# A minibinder against a Sulfuriferula globin

The binder covers a largely helical surface of a globin from Sulfuriferula, where aromatic and aliphatic side chains lie between glycine-containing loops and a rim of charged residues. It has 93 residues in three helices, the first two of which face the target. All effects on binding described here are estimated from modeled structures, and none has been tested by experiment.

Target sequence: MQIGEPTPRRKLEPLCDKIGRDNVERVVHDFYGRLQADAMMSPFFANMGDFSEHEALIADYWWTVLGGKIDGPRPFDMLGRHRVLNLNMAAFDRWLQVFEETLLTHLSPELAQRWLQMAQGIADTMKRHLQIQG

Starting binder: MSEELKKLKAQFEQTEFIAQSLIDYAENYDTDPDEDDDLYLSMKYLSKQFNELLDELEKSPDPSEEKEELIDEARKVIKELKKIAKKLLKRKR

Predicted complex (target, then binder):
């Protein structure tokens, strides 16, 4: 750190540590419960089987996105699952809306917005892949 | 390939998907300084995970070509993550 600009102190702590694993798990659990109850989104989840195992995989995914480290492999294909579910642009928009509401239920507005920004960036990337890749 | 290499491959594929998503986000979305901070830290820790995975792959006795391919791909991802993270730091000067 010799370039004349200090490292911001919040940059010394990844977002996962500020949110905490318990809150990541609560958000994921609540979020997927809301999606399963949502009129637009529920058909996309009808064939997923035992969802509790999927919730653990999804929590590990978001933990990693937020800067966390997990032990061992979790073969989870978010892009392939969305292709199989036949998602469209409206589904992605509804997904983000439900996610925002869920985040604000469990987190301060600051932490909710920071996680939402990353989720929005990822969702935009997935939309582009679905349009280009089929 | 061995069961150990299958586990490393699965971890690589998940981690690579996340890495590509963050890279695309960083390159295609106007981020403010606070977003750059969070994105930088996520990319930094993901790069650390890729380096640990690379170490495990290099230690693996598995003779298959898939091991060497994973090593090559891991190195490419690490290089790209470091490149983007450096750009995010420069935007803060």
């Amino acid at each position: 750190m010799q370039i004349g600009e200090p490292t911001p102190r919040r940059k010394l702590e990844p977002l996962c540590d500020k949110i905490g694993r318990d809150n990541v798990e609560r958000v994921v659990h609540d979020f997927y419960g809301r999606l399963q109850a949502d009129a637009m989104m529920s058909p996309f989840f009808a064939n997923m089987g035992d969802f509790s195992e999927h919730e653990a995989l999804i929590a590990d995914y978001w933990w990693t996105v937020l800067g966390g480290k997990i032990d061992g492999p979790r073969p989870f294909d978010m892009l392939g699952r969305h292709r199989v579910l036949n998602l469209n642009m409206a589904a992605f928009d509804r997904w983000l809306q439900v996610f925002e509401e869920t985040l604000l239920t469990h987190l301060s507005p600051e932490l909710a917005q920071r996680w939402l920004q990353m989720a929005q960036g990822i969702a935009d990337t997935m939309k582009r892949h679905l349009q280009i890749q089929g | 390939m061995s069961e150990e290499l299958k586990k490393l491959k699965a971890q690589f594929e998940q981690t690579e998907f996340i890495a590509q998503s963050l890279i695309d986000y960083a390159e295609n979305y106007d981020t403010d300084p606070d977003e750059d901070d969070d994105l930088y830290l996520s990319m930094k820790y993901l790069s650390k995970q890729f380096n640990e995975l690379l170490d495990e792959l290099e230690k693996s006795p598995d003779p298959s070509e898939e091991k060497e391919e994973l090593i090559d791909e891991a190195r490419k991802v690490i290089k790209e993550l470091k490149k983007i993270a450096k750009k995010l730091l420069k935007r803060k000067r």

In the starting model, the binder's first helix lays Phe17 and Ile18 against target Tyr61 and its surroundings, then continues toward target Gly121 and Ile122. The second helix crosses target Pro14 and the loop around Gly67, with salt bridges near either end. Each round makes substitutions in the baseline, the best binder so far, and is judged against it.

## The interface rim and the second helix

Round 1 tries R93V, and predicted binding is essentially unchanged. The binder's C-terminal arginine only grazes target Glu5, and valine finds no steady partner. Opposite charges at a chain end probably contribute little when they meet so loosely.

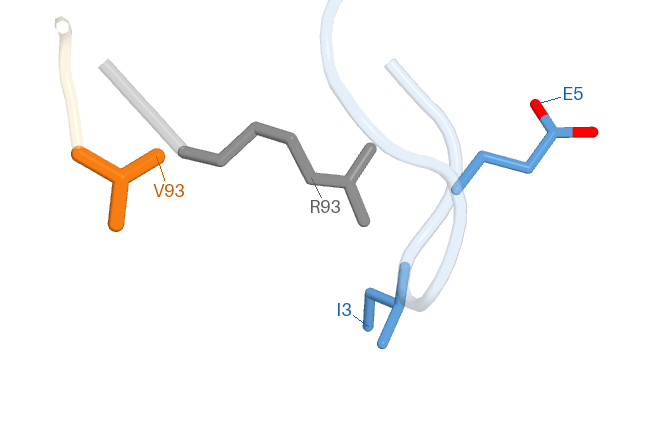
R93V near target Ile3 and Glu5, with the old side chain in gray, the new one in orange and target residues in blue. Each close-up shows one of several predicted models, with close polar atoms joined by dashes; the text goes by what most predictions agree on, which may be fewer bonds.

In round 2, D38I+Y45P is predicted to bind far more weakly. Both positions lie in the second helix, where Asp38 forms a salt bridge with target Arg114 and Tyr45 rests against target Pro14 and Gly67. After the change, the binder cannot be placed reliably. Isoleucine cannot pair with arginine, and proline both removes the aromatic ring and tends to break helices, so either could be responsible.

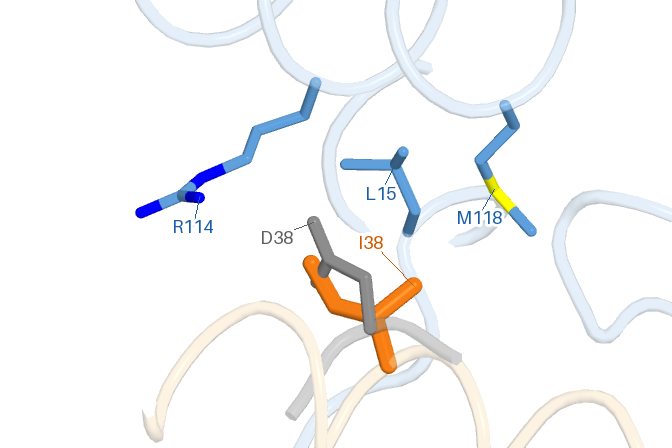
D38I with target Leu15, Arg114 and Met118.

A10Y, in round 3, makes no appreciable difference to the calculation. Ala10, in the first helix, just reaches target Pro73. Tyrosine extends along the target loop from Arg74 to Asp77 but only skims it, so the extra bulk apparently finds nowhere to settle.

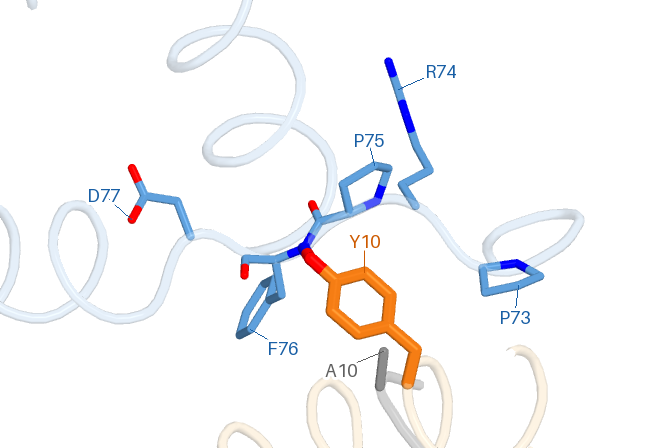
A10Y beside the target stretch from Pro73 to Asp77.

Round 4 puts A10P at the same position, and predicted binding again holds level. The light touch on target Pro73 gives way to packing against Pro75. Proline's usual cost in a helix is not evident here, though a small gain in contact could be masking it.

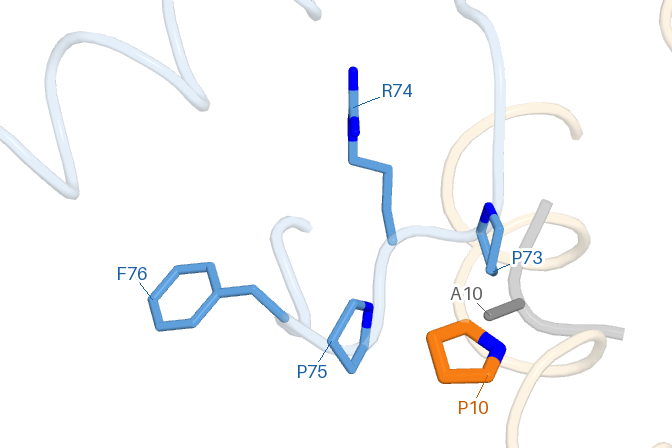
A10P with target Pro73, Arg74, Pro75 and Phe76.

K7E+Q49R is disfavored by the calculation in round 5. Lys7, in the first helix, has only a glancing contact with target Pro73, and glutamate keeps none. Gln49, in the second, hydrogen bonds to the backbone of target Gly68 and lies against Lys69, whereas arginine merely brushes Thr64.

The binder shifts, gaining hydrogen bonds around its residues 24 to 29 but separating Tyr45 from target Pro14 and Glu52 from target Lys69. A longer, positive side chain may fit poorly beside that lysine, although the two substitutions are not tested separately.

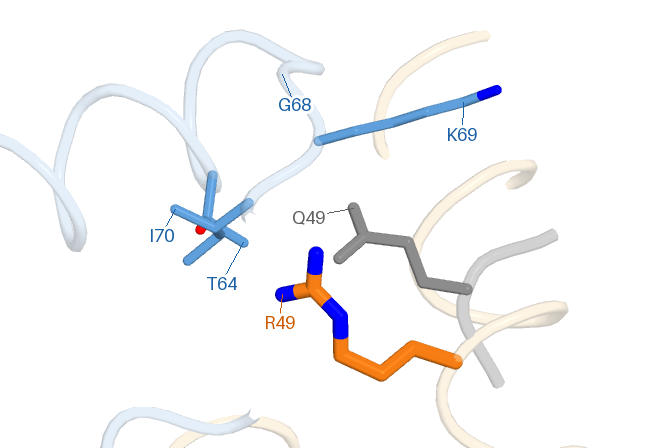
Q49R with target Thr64, Gly68, Lys69 and Ile70.

Round 6 combines Y29W+K92A, with little effect on predicted binding. In the loop after the first helix, tryptophan turns tyrosine's faint contact with target Asp124 into real packing. Near the end of the third helix, Ala92 makes a backbone hydrogen bond to target Arg9, where lysine had no lasting contact. These additions bring no net benefit, and the baseline is still the starting binder.

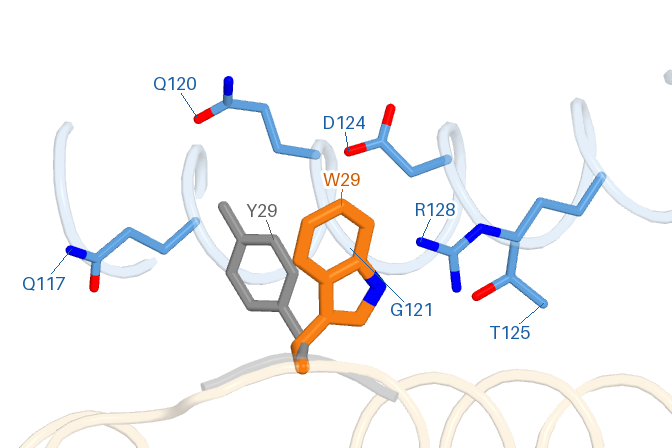
Y29W with target Gly121, Asp124, Thr125 and Arg128.

## The Arg114 patch and outlying positions

With D34Q, round 7 gives a binder that is predicted to bind more tightly. Asp34, early in the second helix, forms a salt bridge with target Arg10, while glutamine lies against target Arg114 instead. Binder Tyr29 also settles against target Asp124, and binder Glu35 loses its hydrogen bond to target Gln117.

Giving up a salt bridge can pay when it is exposed to water and worth little to begin with. Here a neutral amide may also ease the crowding of negative charge from the binder's own Glu35 and Asp38. D34Q joins the baseline.

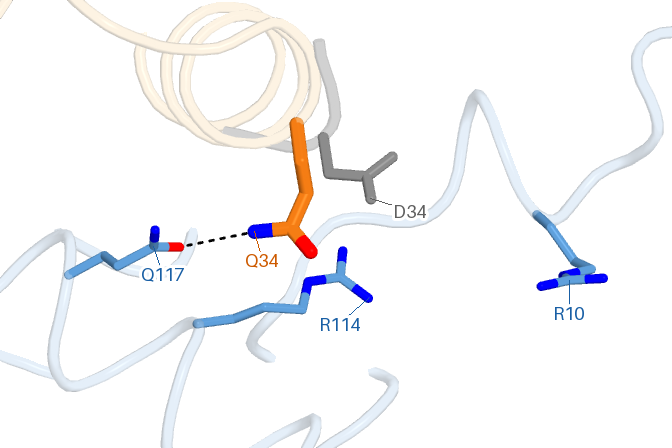
D34Q with target Arg10, Arg114 and Gln117.

Round 8 tests K67N, which the calculation treats as neutral. The position is in the third helix, and neither lysine nor asparagine makes a steady contact with the target.

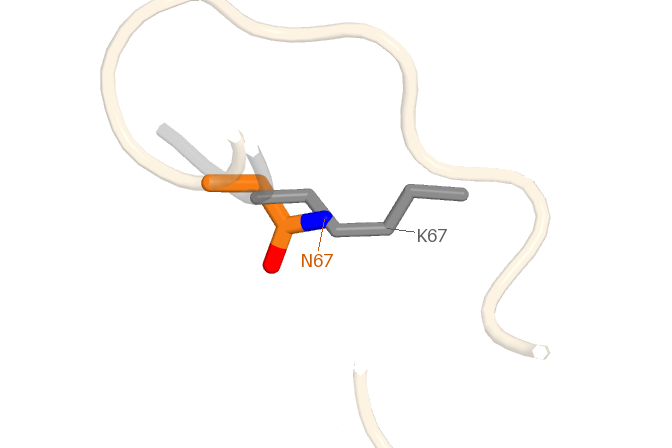
K67N, with the old binder laid onto the new pose and no target residue close enough to draw.

Predicted binding stays about the same for Q11T+Q14N in round 9. Both first-helix side chains become shorter. Thr11 keeps glutamine's contact with target Pro73 and adds Arg74, while Asn14 exchanges slight contacts around target Tyr61 for packing against Phe76.

Elsewhere, binder Asp24 and Asp37 gain salt bridges with target Arg128 and Arg10, respectively, but binder Asp24 and Tyr25 lose packing against target Thr125 and Met118. The gains and losses may simply cancel.

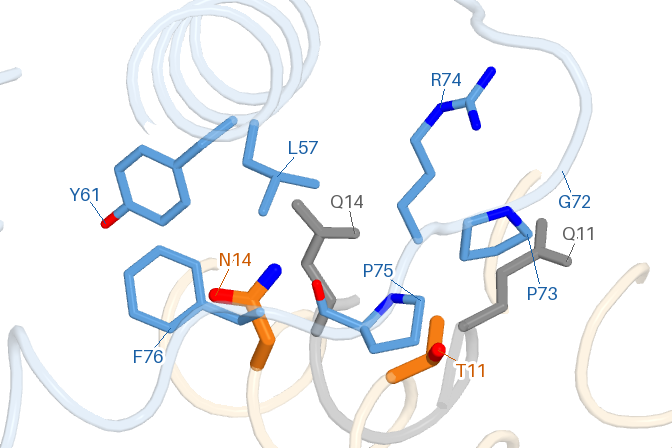
Q11T+Q14N with target Tyr61, Pro73, Arg74 and Phe76.

L41Y is expected to hurt binding in round 10. From the middle of the second helix, Leu41 fits against target Leu12, Glu13 and Pro14. Tyrosine keeps Leu12 and Pro14 but loses Glu13, suggesting that a broad, rigid ring follows this loop less well than a compact aliphatic side chain.

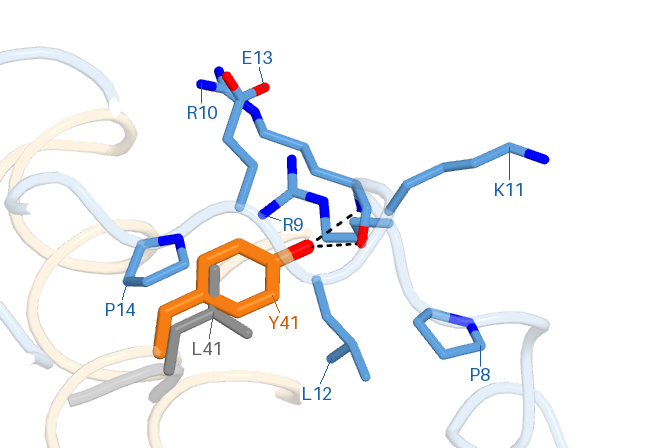
L41Y with target Leu12, Glu13 and Pro14.

Round 11 introduces Q34E, and predicted binding is weaker. Glutamate retains glutamine's packing against target Arg114 and adds a salt bridge to it, while binder Tyr29 gains a hydrogen bond to target Asp124. However, the new carboxylate also sits close to target Glu110, and repulsion may outweigh those gains.

Both acids now compare poorly with glutamine at this position. Since glutamate and glutamine are nearly the same shape, charge is the likely reason.

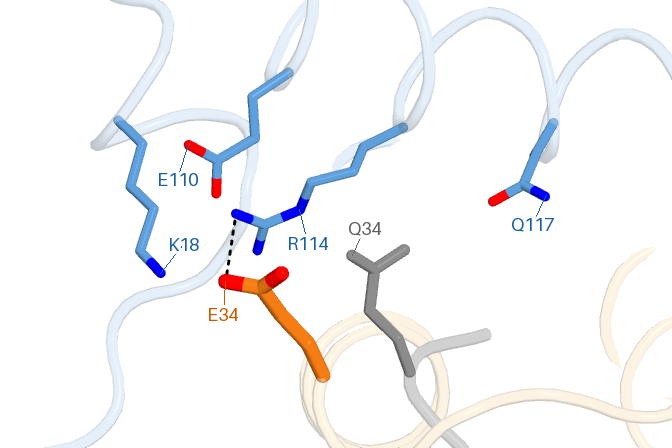
Q34E with target Glu110, Arg114 and Gln117.

## Tyr61 and the helix around Gly121

In round 12, S21N+Y29F is favored by the calculation. Ser21, in the first helix, touches target Ile122; asparagine preserves that contact and also hydrogen bonds to target Tyr61. In the following loop, Tyr29 lies against target Asp124 and hydrogen bonds to Arg128. Phenylalanine gives up the bond and spreads across Asp124, Thr125 and Arg128.

Either the longer polar reach or the broader ring packing could account for the improvement. Both substitutions are carried into the baseline.

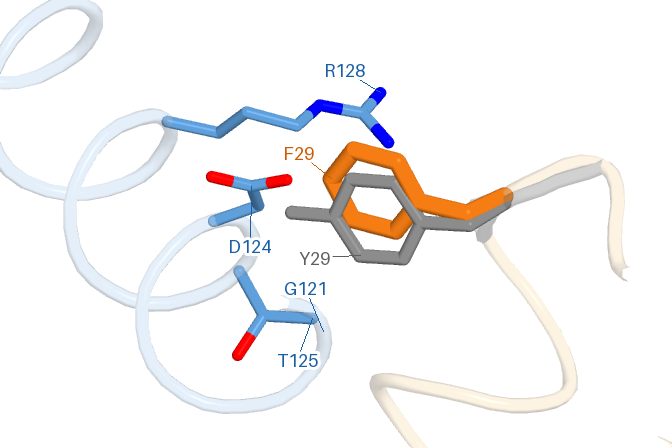
Y29F with target Gly121, Asp124, Thr125 and Arg128.

Y25F+L89E leaves predicted binding about where it was in round 13. Phe25, in the first helix, cannot make tyrosine's hydrogen bond to the backbone of target Gln117, but its ring remains against Met118 and Gly121. Position 89, in the third helix, has no steady target contact in either form.

Binder Leu39 picks up target Met118, while binder Phe29 loses target Arg128. The hydroxyl at position 25 seems dispensable with the ring in place.

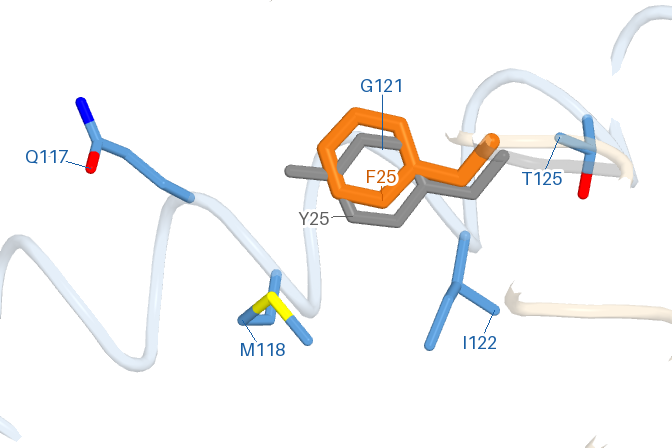
Y25F with target Gln117, Met118 and Gly121.

Round 14 brings F17R+L22R, which is predicted to bind more weakly. In the first helix, Phe17 lies against target Tyr61 and Arg81, and its replacement holds no steady contact. Arg22 reaches target Ile122, where leucine only grazed Val65 and Met118.

Binder Asn21 gains contact with target Thr125 as binder Asp24 loses it, and the hydrogen bonds from binder Asn21 and Tyr25 disappear. Losing an aromatic contact and bringing charge onto a nonpolar surface are both plausible costs, which this round cannot separate.

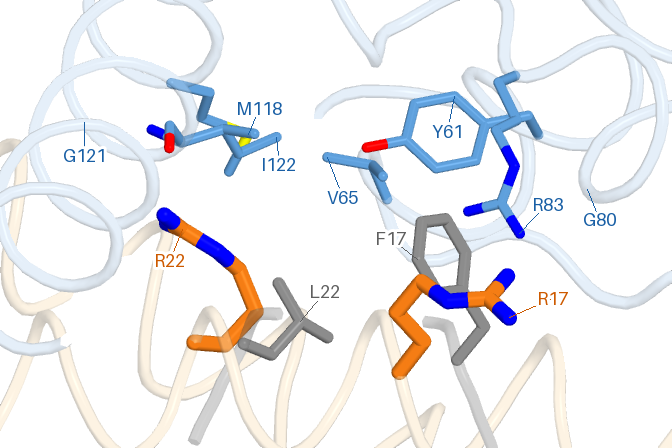
F17R+L22R with target Tyr61, Val65, Met118 and Ile122.

For I18L, in round 15, predicted binding is weaker. Leucine touches the same target residues as isoleucine: Tyr61, Thr64 and Val65. Binder Asn21 loses its hydrogen bond to Tyr61, while binder Phe17 and Leu39 gain contacts with target Met126 and Met118, respectively. These contacts do not clearly explain the result, but isoleucine's branch close to the backbone may fit the surface better.

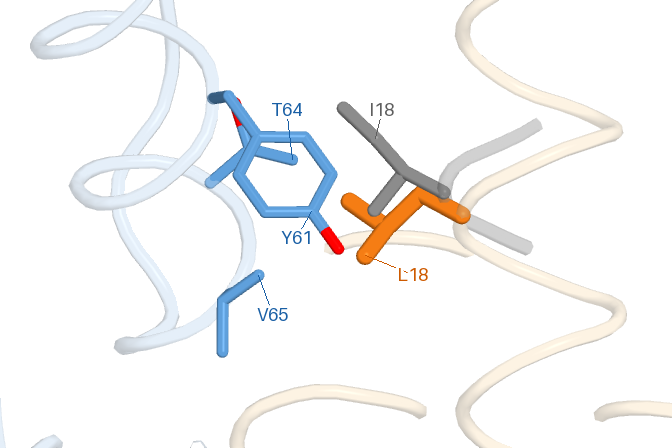
I18L with target Tyr61, Thr64 and Val65.

Round 16 pairs E16K+N21T, and the calculation shows no clear change. Position 16, in the first helix, makes no steady target contact with either charge. Thr21 stays against target Ile122 but lacks the hydrogen bond to Tyr61. Binder Phe17 also loses contact with Tyr61, and binder Ser42 loses its bond to the backbone of target Gly67.

Asparagine's hydrogen bond therefore looks nonessential, which cautions against using it alone to explain rounds 12 or 15. The baseline stands.

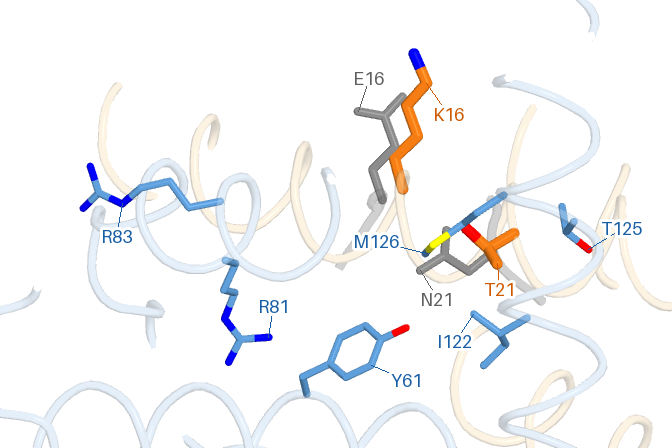
E16K+N21T with target Tyr61, Arg81, Ile122 and Thr125.

## The interface as a whole

The best design is the round 12 baseline, carrying S21N+Y29F+D34Q. It is predicted to bind far more tightly than the starting binder, and its interface is modeled with confidence.

Final binder: MSEELKKLKAQFEQTEFIAQNLIDYAENFDTDPQEDDDLYLSMKYLSKQFNELLDELEKSPDPSEEKEELIDEARKVIKELKKIAKKLLKRKR

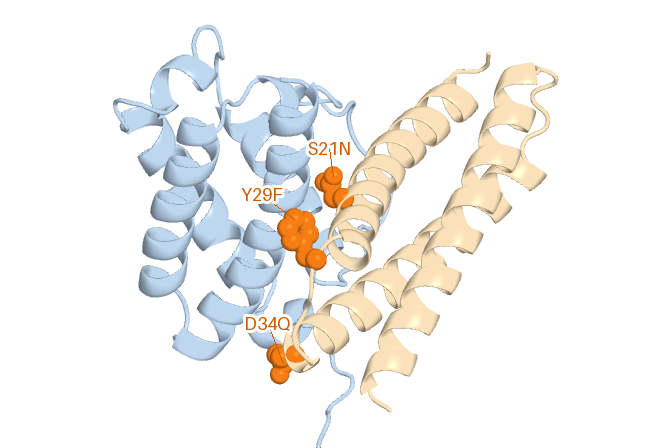
The final complex, with the target in pale blue, the binder in pale orange and side chains that differ from the start as orange spheres.

Along the binder's first helix, the predictions favor nonpolar packing around target Tyr61, with Phe17 and specifically isoleucine over leucine at position 18. Position 21 accepts a small polar side chain against target Ile122. Aromatic rings at 25 and 29 cover the target helix from Met118 to Arg128 and appear not to need hydroxyls. Asn21 and Phe29 are supported only as a pair.

Along the second helix, the predictions favor neutral Gln34 beside target Arg114, with Asp38 supplying the salt bridge, and Leu41 against the target's Pro14 loop. Binder Ser42, Tyr45, Gln49 and Glu52 hold the target stretch from Val65 to Lys69 through backbone hydrogen bonds, ring packing and a salt bridge, though none is tested alone. The substitutions tried at positions 10, 11, 14 and 16, in the third helix and at the C-terminus make little predicted difference.

The calculations argue against an acid at position 34, tyrosine at 41 and leucine at 18. They also disfavor the combinations that put arginines at 17 and 22, glutamate at 7 with arginine at 49 and, most strongly, isoleucine at 38 with proline at 45. On this surface, they favor well-fitted side chains and charges that suit their neighbors over simply adding salt bridges.